A nanobody against a DUF721 domain-containing protein, edit by edit

Our target is a DUF721 domain-containing protein from Bacteroidales, and the sequence here may be only one domain of it. The binder is a nanobody of 126 residues. Everything that follows, structures and outcomes alike, is computed by a structure prediction model; no experiment has tested it.

Target sequence: MSRIERKQAISIGDALKEMFKRSKASATHNTRRIFMAWDEASGAREFTIKKYFRAGVLYITVKSSVLATQLNMQKTWLLEKINTILSDDPLFIKDDANVGFVNELRIK

Starting design: QVQLVESGGGLVQAGGSLRLSCAASGRTFSNYVMGWFRQAPGKEREIVGAIRWSGGSTYYADSVRGRVTISRDYAQNTVYLQMNSLKPEDTAVYYCAADDERRARYTFLAIMFDYWGQGTQVTVSS

Folding the sequences together gives this model.
């Protein structure tokens, strides 16, 4: 146990650093996958001005209020499709502690 | 170039049913999404539903889900919108539209559809 505990103490320090780096890197990576899933699900990449993801909410700004209105009419469907794309995405880290599936979609 | 002609609109009592047809002509439809849109006075044009010509997968707006069915007839190059349990709020001009299926997407924005019919009036009396 002492060799394992000594290695685990050194490994715990390295593990905490690696967990911090992985959490930060995987969150950035997952956010990019979410933005790509929006582009695929909506087909509205050319009309999308801004994408922002925080605390399970995907914020989308589009070029006009007419576009926002039409997208909001399809919001439930869009949310389902985004999460289906993410679920089928082999590059999406499904158990990431900070950035996971989209819980809510806000479009303006 | 694709040409679309709607038919089957009219006056119907609330709770009734109506079938709209969209006859399509022109080039092959194997690469198209066919959409039904509607527009009531003073409102933005909204998606009712869509069908992918290949494979036949369908989408329905929440406001009509469970009450409408879209189908296609390859032999007649026609898309149908069957509407049941009609309500006064379904009163609108209904438009058939077509867009290139090769654009991978799951939403149906009016600006994306290249081809439009002239529309057919549906009026639901209470």
């Amino acid at each position: 146990m002492s060799r394992i505990e000594r290695k685990q103490a050194i490994s715990i320090g390295d593990a905490l650093k690696e967990m911090f780096k992985r959490s930060k890197a995987s969150a950035t990576h997952n956010t990019r996958r979410i933005f790509m899933a929006w582009d695929e699900a909506s087909g509205a990449r050319e009309f999308t001005i801004k994408k922002y993801f925080r605390a399970g909410v995907l914020y989308i700004t589009v070029k006009s209020s007419v576009l926002a209105t039409q997208l909001n009419m399809q919001k439930t469907w869009l949310l389902e499709k985004i999460n289906t794309i993410l679920s089928d995405d082999p590059l999406f880290i499904k158990d990431d502690a900070n950035v996971g599936f989209v819980n809510e979609l806000r479009i303006k | 170039q694709v040409q679309l002609v709607e038919s089957g609109g009219g006056l119907v009592q609330a709770g009734g049913s109506l079938r709209l047809s969209c006859a399509a002509s022109g080039r092959t439809f194997s690469n198209y999404v066919m959409g039904w849109f509607r527009q009531a006075p003073g409102k933005e044009r909204e998606i009712v539903g869509a069908i992918r010509w290949s494979g036949g997968s369908t989408y329905y707006a929440d406001s009509v889900r469970g009450r409408v069915t879209i189908s296609r007839d390859y032999a007649q190059n026609t898309v149908y919108l069957q509407m049941n349990s009609l309500k006064p709020e379904d009163t609108a001009v209904y438009y058939c539209a077509a867009d290139d299926e090769r654009r991978a997407r799951y939403t149906f924005l009016a600006i994306m559809f290249d081809y439009w019919g002239q529309g057919t009036q549906v009026t639901v009396s209470s």

Let's look at how the starting design sits. The target offers two stretches, mostly helical. One runs from Glu40 to Phe47, with small residues at Ala41, Ser42, Gly43 and Ala44. The other runs from Val66 to Lys81 and is rich in greasy side chains, with Trp77 near its end. The binder's long CDR3 loop lies against both. Its Tyr106 and Thr107 pair backbone to backbone with target Ala41, while Leu109, Ile111 and Met112 rest on target residues such as Leu71 and Phe47. From CDR2, Tyr59 leans on target Trp77. Framework residues Glu44, Glu46 and Ile47 touch target Val66, Met73 and Gln74.

Each variant below carries two edits, made on the current lead. Pause after the edits and make your guess.

1. The first variant carries Arg105→Gln and Ile111→Arg, both in CDR3. In the starting design, Arg105 rests on target Gly43 and Ile111 on target Phe47. The variant underperforms in silico by a wide margin, so the starting design remains the current lead. The model finds no placement it trusts, so there are no new contacts to read. A likely reason is that a charged arginine suits the greasy ring of Phe47 poorly, though the pair is never separated.

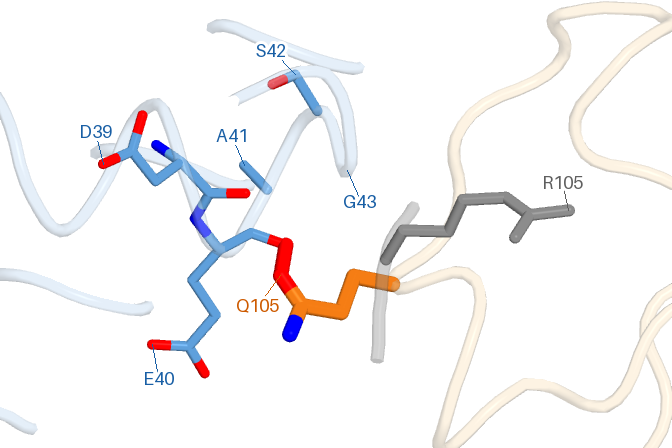
Close-up of Arg105→Gln, with the old side chain gray, the new one orange and target residues including Ala41, Ser42 and Gly43 in blue. In every panel, a dashed line is a polar contact in that particular model; the text goes by what most predictions agree on, which may be fewer bonds.

2. Next, Arg105→Ile comes with Tyr106→Arg. Arg105 sits on target Gly43; Tyr106 touches target Ala41, Trp77 and Lys81, and its backbone hydrogen-bonds to Ala41 and Trp77. This pair is predicted to be harmful, plainly though not drastically, and the lead stands. Arg106 now reaches only Gly43, and Ile105 just grazes Lys81. Elsewhere, binder Asp62 gains a hydrogen bond to target Thr76, Thr107 a backbone pairing with Ser42, and Leu109 a contact with Phe47, while Met112 leaves Ala44. Presumably the gains don't repay the lost links to Ala41 and Trp77.

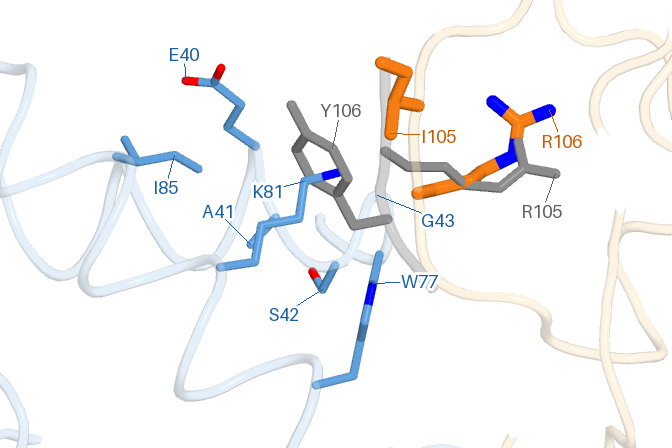
Close-up of Arg105→Ile and Tyr106→Arg, with target residues including Gly43, Trp77 and Lys81.

3. Here we have Arg105→Phe and Leu109→Val. Arg105 again starts on target Gly43, and Leu109 lies against target Gln70 and Leu71. Predicted affinity is lower, by a clear step, and neither edit is kept. Yet Phe105 still covers Gly43, Val109 touches Leu67 as well as Gln70 and Leu71, and the backbone of binder Arg45 gains a hydrogen bond to Gln70. The contacts don't explain this loss.

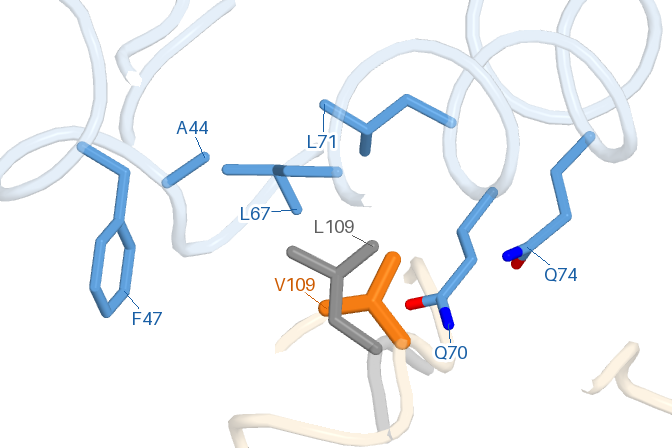
Close-up of Leu109→Val, with target residues including Leu67, Gln70 and Leu71.

4. This variant pairs Tyr106→Gln with Phe108→Met. Tyr106 has the contacts we met above, with target Ala41, Trp77 and Lys81; Phe108 hydrogen-bonds through its backbone to target Gln74. The edits are predicted to destabilize the complex badly, and the lead is unchanged. No dependable pose comes out. Both edits remove an aromatic ring, which may be the trouble near Trp77, but we can't say which one matters more.

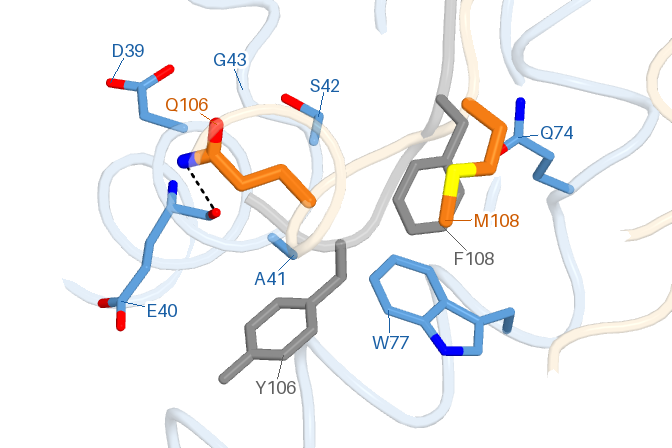
Close-up of Tyr106→Gln and Phe108→Met, with target residues including Ala41, Gln74 and Trp77.

5. Tyr106→Asn now arrives with Thr107→Ile. Tyr106 still bridges target Ala41, Trp77 and Lys81. Its neighbor Thr107 pairs backbone to backbone with Ala41, hydrogen-bonds through its side chain to the backbone of Ser42, and touches Ser42, Leu71 and Leu78. In silico, the variant falls far behind the current lead, which is kept. Once more the model can't place the binder reliably. Asparagine is much smaller than tyrosine and has no ring, so it probably can't fill the same space.

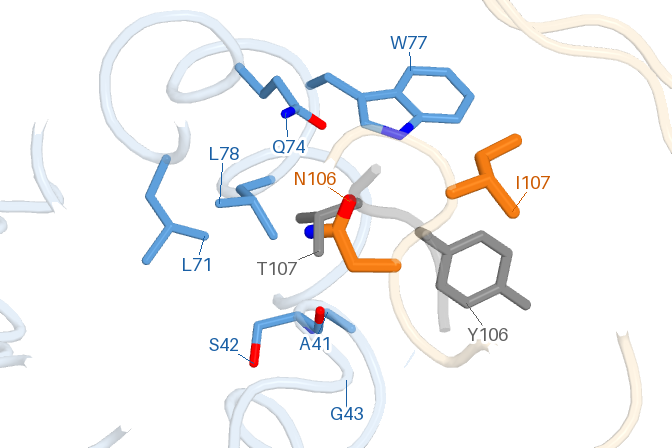
Close-up of Tyr106→Asn and Thr107→Ile, laid onto the earlier design's pose, with target residues including Ala41, Ser42 and Trp77.

6. Consider Thr107→Asp together with Leu109→Tyr. Thr107 contacts target Ala41, Ser42, Leu71 and Leu78, and Leu109 touches target Gln70 and Leu71. Predicted affinity is much lower, and both edits are dropped. The interface can't be read with any certainty. One plausible cause is the negative charge that aspartate brings close to Leu71 and Leu78, two greasy residues.

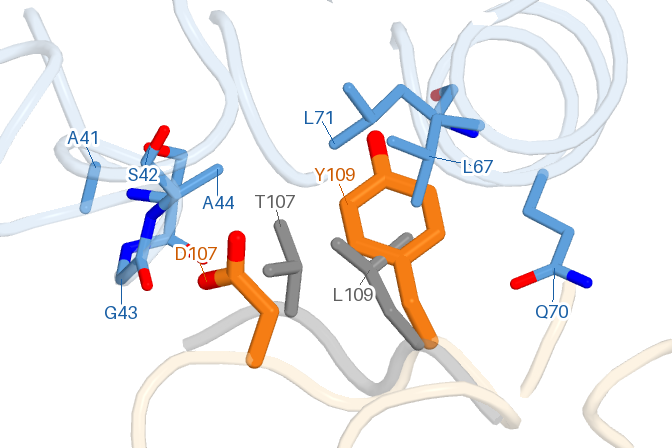
Close-up of Thr107→Asp and Leu109→Tyr, laid onto the earlier design's pose, with target residues including Ser42, Gln70 and Leu71.

7. Two more CDR3 edits: Asp100→Glu and Ala110→Pro. Asp100 has no steady contact with the target, while Ala110 hydrogen-bonds through its backbone to target Gln70. This variant outperforms the starting design in silico, by a plain margin, and becomes the current lead with both edits aboard. Glu100 still touches nothing steadily and keeps the same charge. Pro110 trades the backbone bond for side-chain contact with Gln70, perhaps helped by its larger side chain.

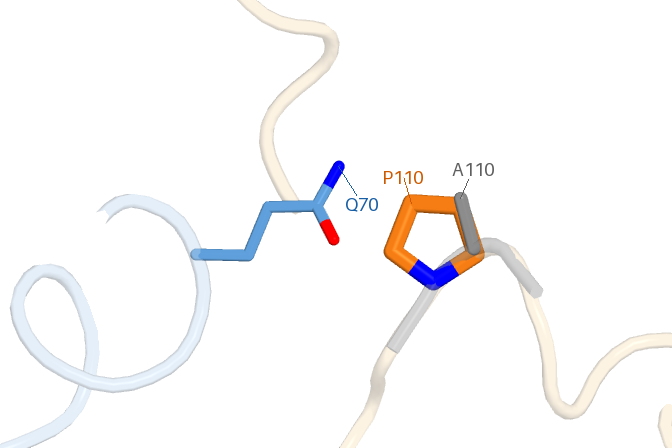
Close-up of Ala110→Pro, with target residue Gln70.

8. On that new lead come Arg103→His and Ala104→Pro. Arg103 only skims target Gly43, and Ala104 has no steady contact. The pair is predicted to be helpful, again plainly, and both edits are carried forward. His103 makes no lasting contact, and Pro104 merely brushes target Glu40. So little changes at the interface that the contacts don't account for the gain.

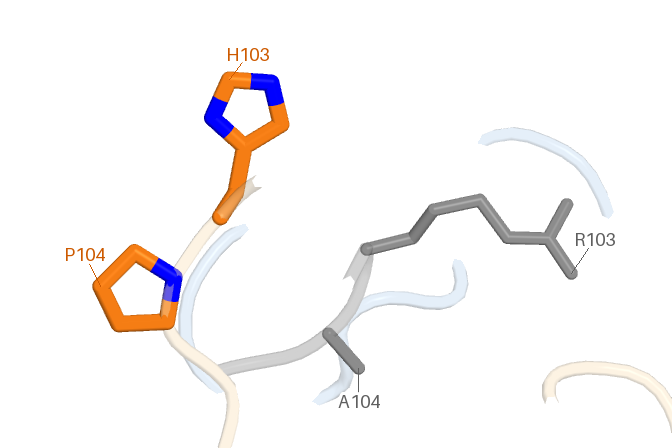
Close-up of Arg103→His and Ala104→Pro, with the old binder laid onto the new pose; no target residue is close enough to be drawn.

9. We return to two neighbors with Arg105→Pro and Tyr106→Met. In the lead, Arg105 lies on target Gly43, and Tyr106 keeps its backbone bonds to target Ala41 and Trp77 and its side-chain contacts there and at Lys81. The variant is predicted to be severely harmful, so the lead holds. It yields no trustworthy pose. Methionine is greasy but not aromatic, so it may be a poor stand-in for tyrosine beside Trp77; the proline can't be ruled out.

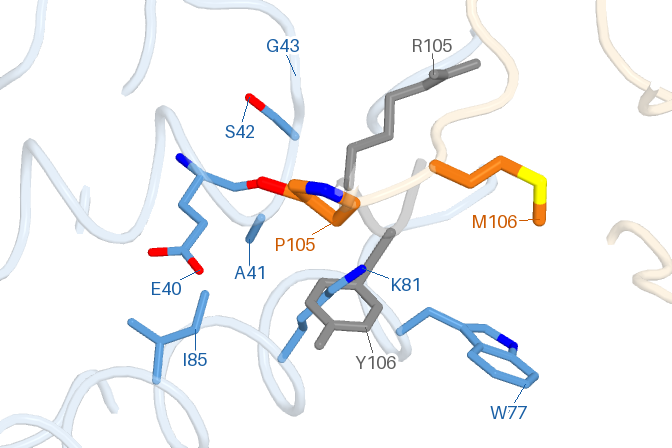
Close-up of Arg105→Pro and Tyr106→Met, with target residues including Gly43, Trp77 and Lys81.

10. Leu109→Ala and Ile111→Pro change two greasy positions at once. Leu109 touches target Gln70 and Leu71; Ile111 touches target Phe47. The complex is predicted to be strongly destabilized, and the lead keeps its leucine and isoleucine. The binder has no settled position in the model. Alanine is smaller than leucine, so it likely covers less of the greasy surface, but the proline's share is unknown.

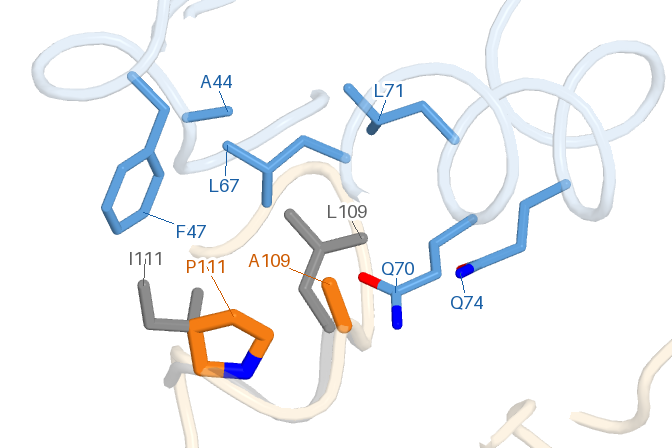
Close-up of Leu109→Ala and Ile111→Pro, laid onto the earlier design's pose, with target residues including Phe47, Gln70 and Leu71.

11. What about a light touch at one position, Tyr106→Phe, alongside Leu109→Tyr? Tyr106 meets target Ala41, Trp77 and Lys81, and Leu109 meets target Gln70 and Leu71. This variant underperforms the current lead by far, and neither edit survives. The prediction is too unsure to show new contacts. Phenylalanine keeps the ring, so the bulkier, more polar tyrosine at 109 could be the larger burden, though nothing here isolates it.

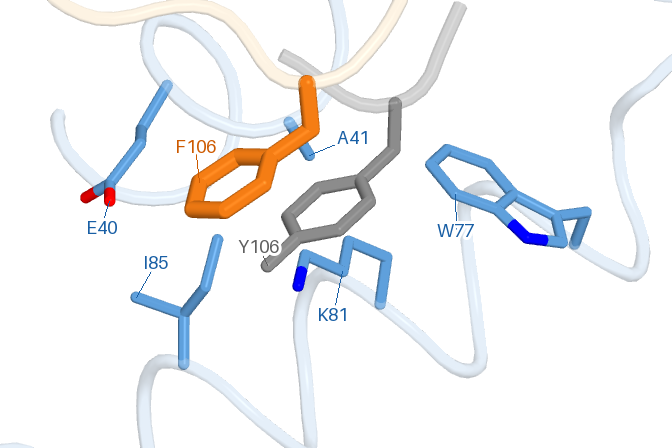
Close-up of Tyr106→Phe, with target residues including Ala41, Trp77 and Lys81.

12. The same two positions change again, as Tyr106→Met and Leu109→Asn. The old residues touch what they did before: target Ala41, Trp77 and Lys81 for Tyr106, target Gln70 and Leu71 for Leu109. Predicted affinity drops sharply, and the lead is retained. The model commits to no pose. Asparagine is polar, which probably sits badly against Leu71, and the tyrosine ring is missing too.

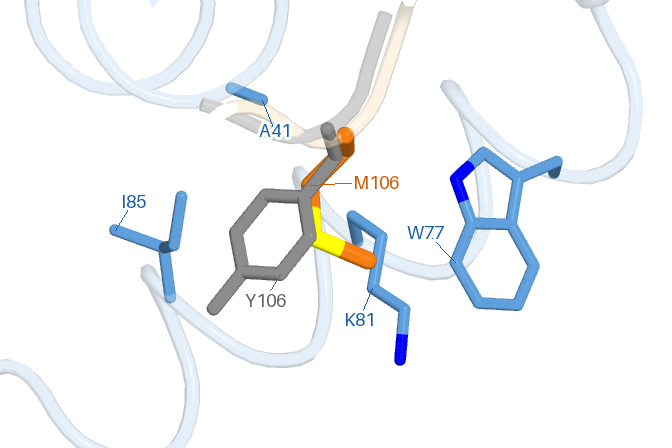
Close-up of Tyr106→Met, laid onto the earlier design's pose, with target residues including Ala41, Trp77 and Lys81.

13. Now Pro110→Val and Met112→Leu, both exchanges among greasy residues. Pro110 lies against target Gln70, and Met112 against target Gly43. Mild as they look, the edits are predicted to be very harmful, and the lead stays put. The binder adopts a different pose, in which Val110 only brushes target Gln74 and Leu112 holds no steady contact. The shift goes with the loss, but the contacts don't show which edit causes it.

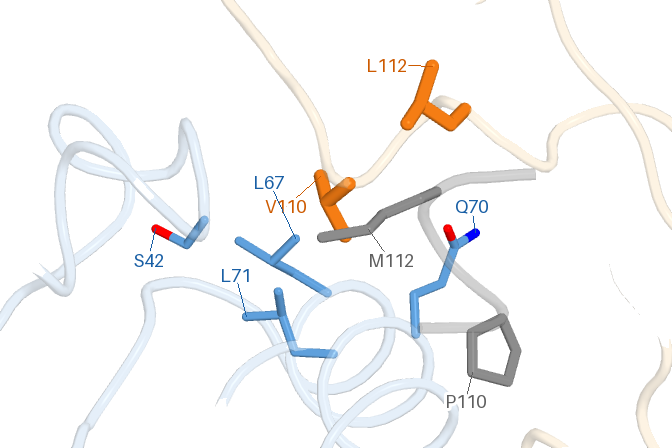
Close-up of Pro110→Val and Met112→Leu, with the old binder laid onto the new pose and target residues including Ser42, Gln70 and Leu71.

14. Arg105→Lys keeps a positive charge, and Pro110→Gly comes with it. Arg105 rests on target Gly43, Pro110 on target Gln70. In silico, the variant is far weaker than the lead, which goes on unaltered. No reliable arrangement emerges. Glycine has no side chain to lay against Gln70, a possible reason, and keeping the charge at 105 doesn't rescue the pair.

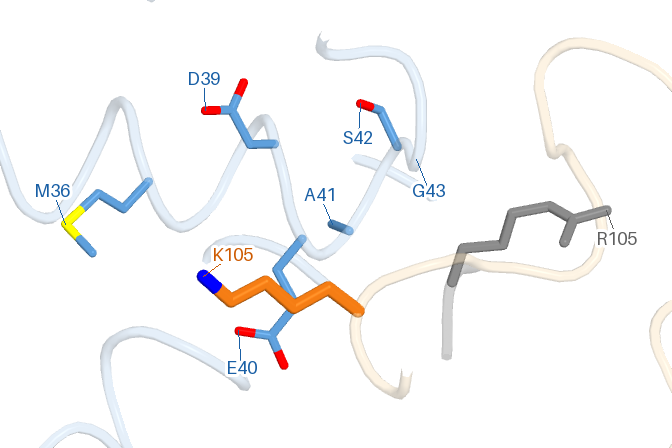
Close-up of Arg105→Lys, laid onto the earlier design's pose, with target residues including Glu40, Ser42 and Gly43.

15. We turn to CDR2 with Tyr59→Leu, joined by Pro110→His in CDR3. Tyr59 leans on target Trp77, and Pro110 touches target Gln70. The pair is predicted to destabilize the complex heavily, and the lead keeps both old residues. The model again can't fix the binder in place. Leucine lacks the aromatic ring that faces Trp77, which may contribute, as may the polar histidine.

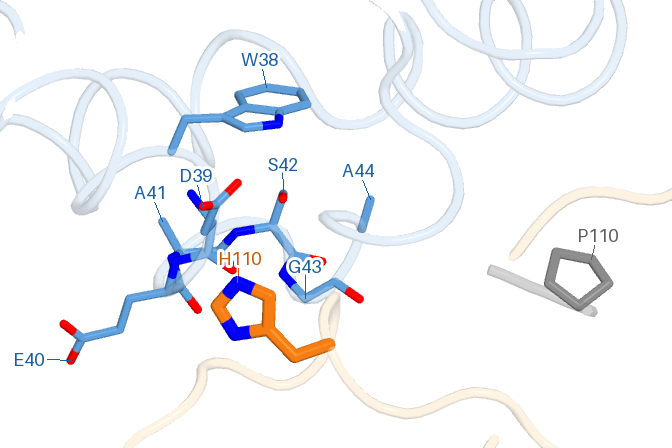
Close-up of Pro110→His, laid onto the earlier design's pose, with target residues including Ala41, Gly43 and Ala44.

16. Tyr59→Trp retains an aromatic ring at that CDR2 position, and Ile111→Gly accompanies it. Tyr59 contacts target Trp77; Ile111 contacts target Phe47. Predicted affinity is far lower, so neither edit is adopted. There is no believable pose to inspect. Glycine removes the greasy side chain facing Phe47, a likely cost, although the larger tryptophan may also play a part.

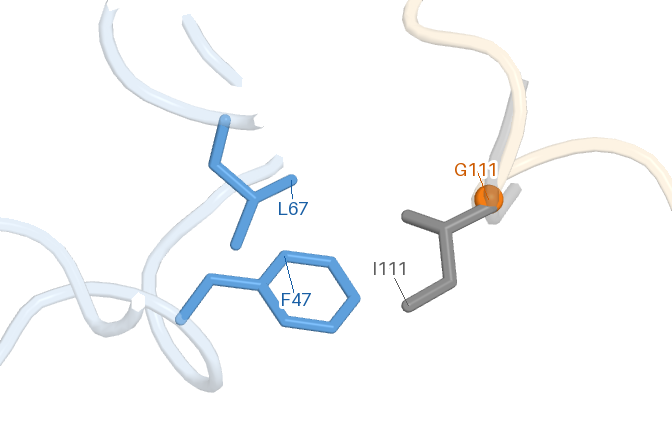
Close-up of Ile111→Gly, laid onto the earlier design's pose, with target residues Phe47 and Leu67.

17. This time Tyr59→Phe is paired with Thr107→Gly. Tyr59 leans on target Trp77. Thr107 hydrogen-bonds through its side chain to the backbone of target Ser42 and touches Ser42, Leu71 and Leu78. The variant is predicted to stabilize the complex, clearly outdoing the lead, and takes its place with both edits. Phe59 still covers Trp77, and Gly107 pairs backbone to backbone with Ala41 and Ser42. Asp62 bonds to Thr76, Phe108 reaches Trp77 and Leu109 reaches Phe47, while Tyr106 leaves Trp77's side and Met112 leaves Gly43. Perhaps the small glycine lets the loop settle closer, but the edits aren't separated.

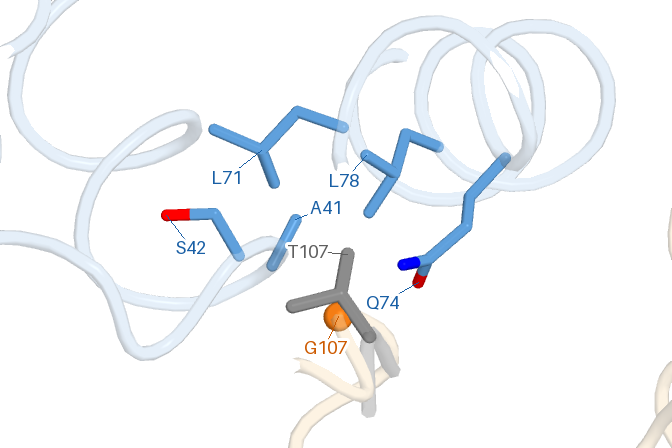
Close-up of Thr107→Gly, with target residues including Ala41, Ser42 and Leu71.

18. Tyr106→Phe returns, now with Pro110→Leu. In this lead, Tyr106 touches target Ala41 and Lys81 and keeps its backbone bonds to Ala41 and Trp77; Pro110 lies on target Gln70. The variant is predicted to be harmful on a large scale, and the lead doesn't move. Without a dependable pose, the contacts can't tell us whether the missing hydroxyl, the missing proline or both are to blame.

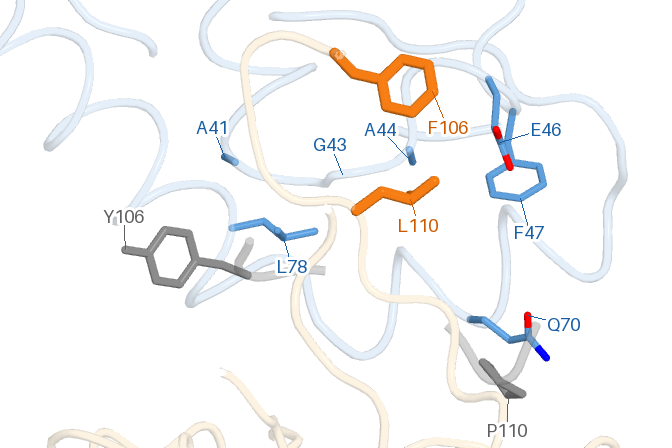
Close-up of Tyr106→Phe and Pro110→Leu, laid onto the earlier design's pose, with target residues including Ala41, Gly43 and Gln70.

19. Finally, Gly107→Thr restores the starting residue, and Phe108→Leu joins it. Gly107 pairs with the backbones of target Ala41 and Ser42; Phe108 hydrogen-bonds through its backbone to target Gln74 and covers Trp77. The variant trails the current lead by a wide margin and is set aside. Thr107 regains its side-chain bond to the Ser42 backbone and its contacts with Ser42 and Leu71, and Phe59 adds Gln74. But Leu108 keeps only the Gln74 bond, and Leu109 loses Phe47 and Leu67. Losing the aromatic contact with Trp77 is a likely part of the cost.

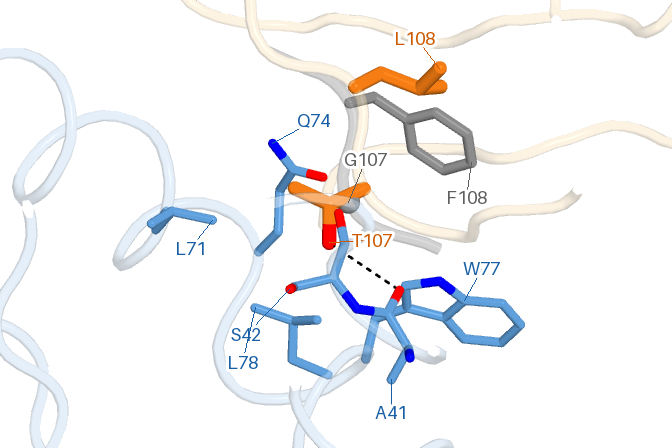
Close-up of Gly107→Thr and Phe108→Leu, with target residues including Ser42, Gln74 and Trp77.

The best design is therefore the lead from the seventeenth variant, carrying Tyr59→Phe, Asp100→Glu, Arg103→His, Ala104→Pro, Thr107→Gly and Ala110→Pro. Set against the starting design, it is predicted to be far better, with a confidently modelled interface.

Final design: QVQLVESGGGLVQAGGSLRLSCAASGRTFSNYVMGWFRQAPGKEREIVGAIRWSGGSTFYADSVRGRVTISRDYAQNTVYLQMNSLKPEDTAVYYCAADEERHPRYGFLPIMFDYWGQGTQVTVSS

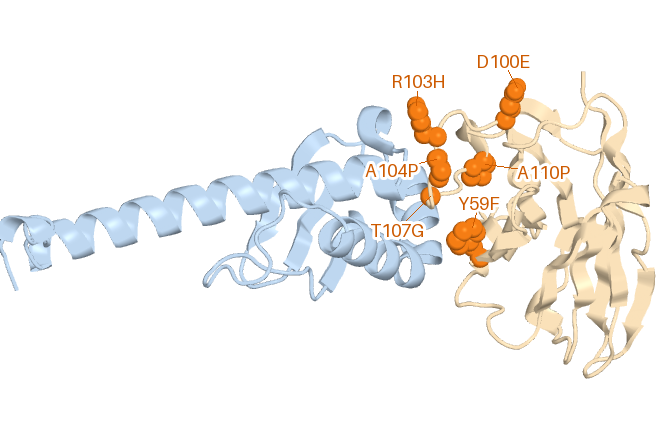
The whole final complex, with the target pale blue, the binder pale orange and the side chains that differ from the start shown as orange spheres.

So what does this target want from a binder, as far as the predictions go? They favor an aromatic residue at 59 against target Trp77: phenylalanine does well, while leucine and tryptophan appear only in failing pairs. They favor keeping Tyr106, since every variant that changes it loses, even to phenylalanine, though always with a second edit. Position 107 seems to suit a small glycine that pairs through its backbone with target Ala41 and Ser42; aspartate and isoleucine fare badly in their pairs. Phe108 looks worth keeping for Trp77, as methionine and leucine both accompany large losses.

Further along the loop, greasy side chains carry the contact: Leu109 for target Phe47, Leu67 and Leu71, and Ile111 for Phe47. Polar, charged or trimmed replacements there all sit in losing pairs, and even valine at 109 does. Proline at 110, resting on Gln70, beats alanine in its pair, and none of valine, glycine, histidine or leucine holds up in its place. Arg105 is best left alone, since five different replacements all lose, lysine included. Met112 has been tested only once, so its lesson is weak. The gains at 100, 103 and 104 come with almost no contact, and remain unexplained.

What to avoid, then, is charge or polarity against the greasy helix, and the loss of aromatic rings near Trp77. Because every variant changes two residues, these are leanings rather than rules, and single edits would be the natural way to sharpen them.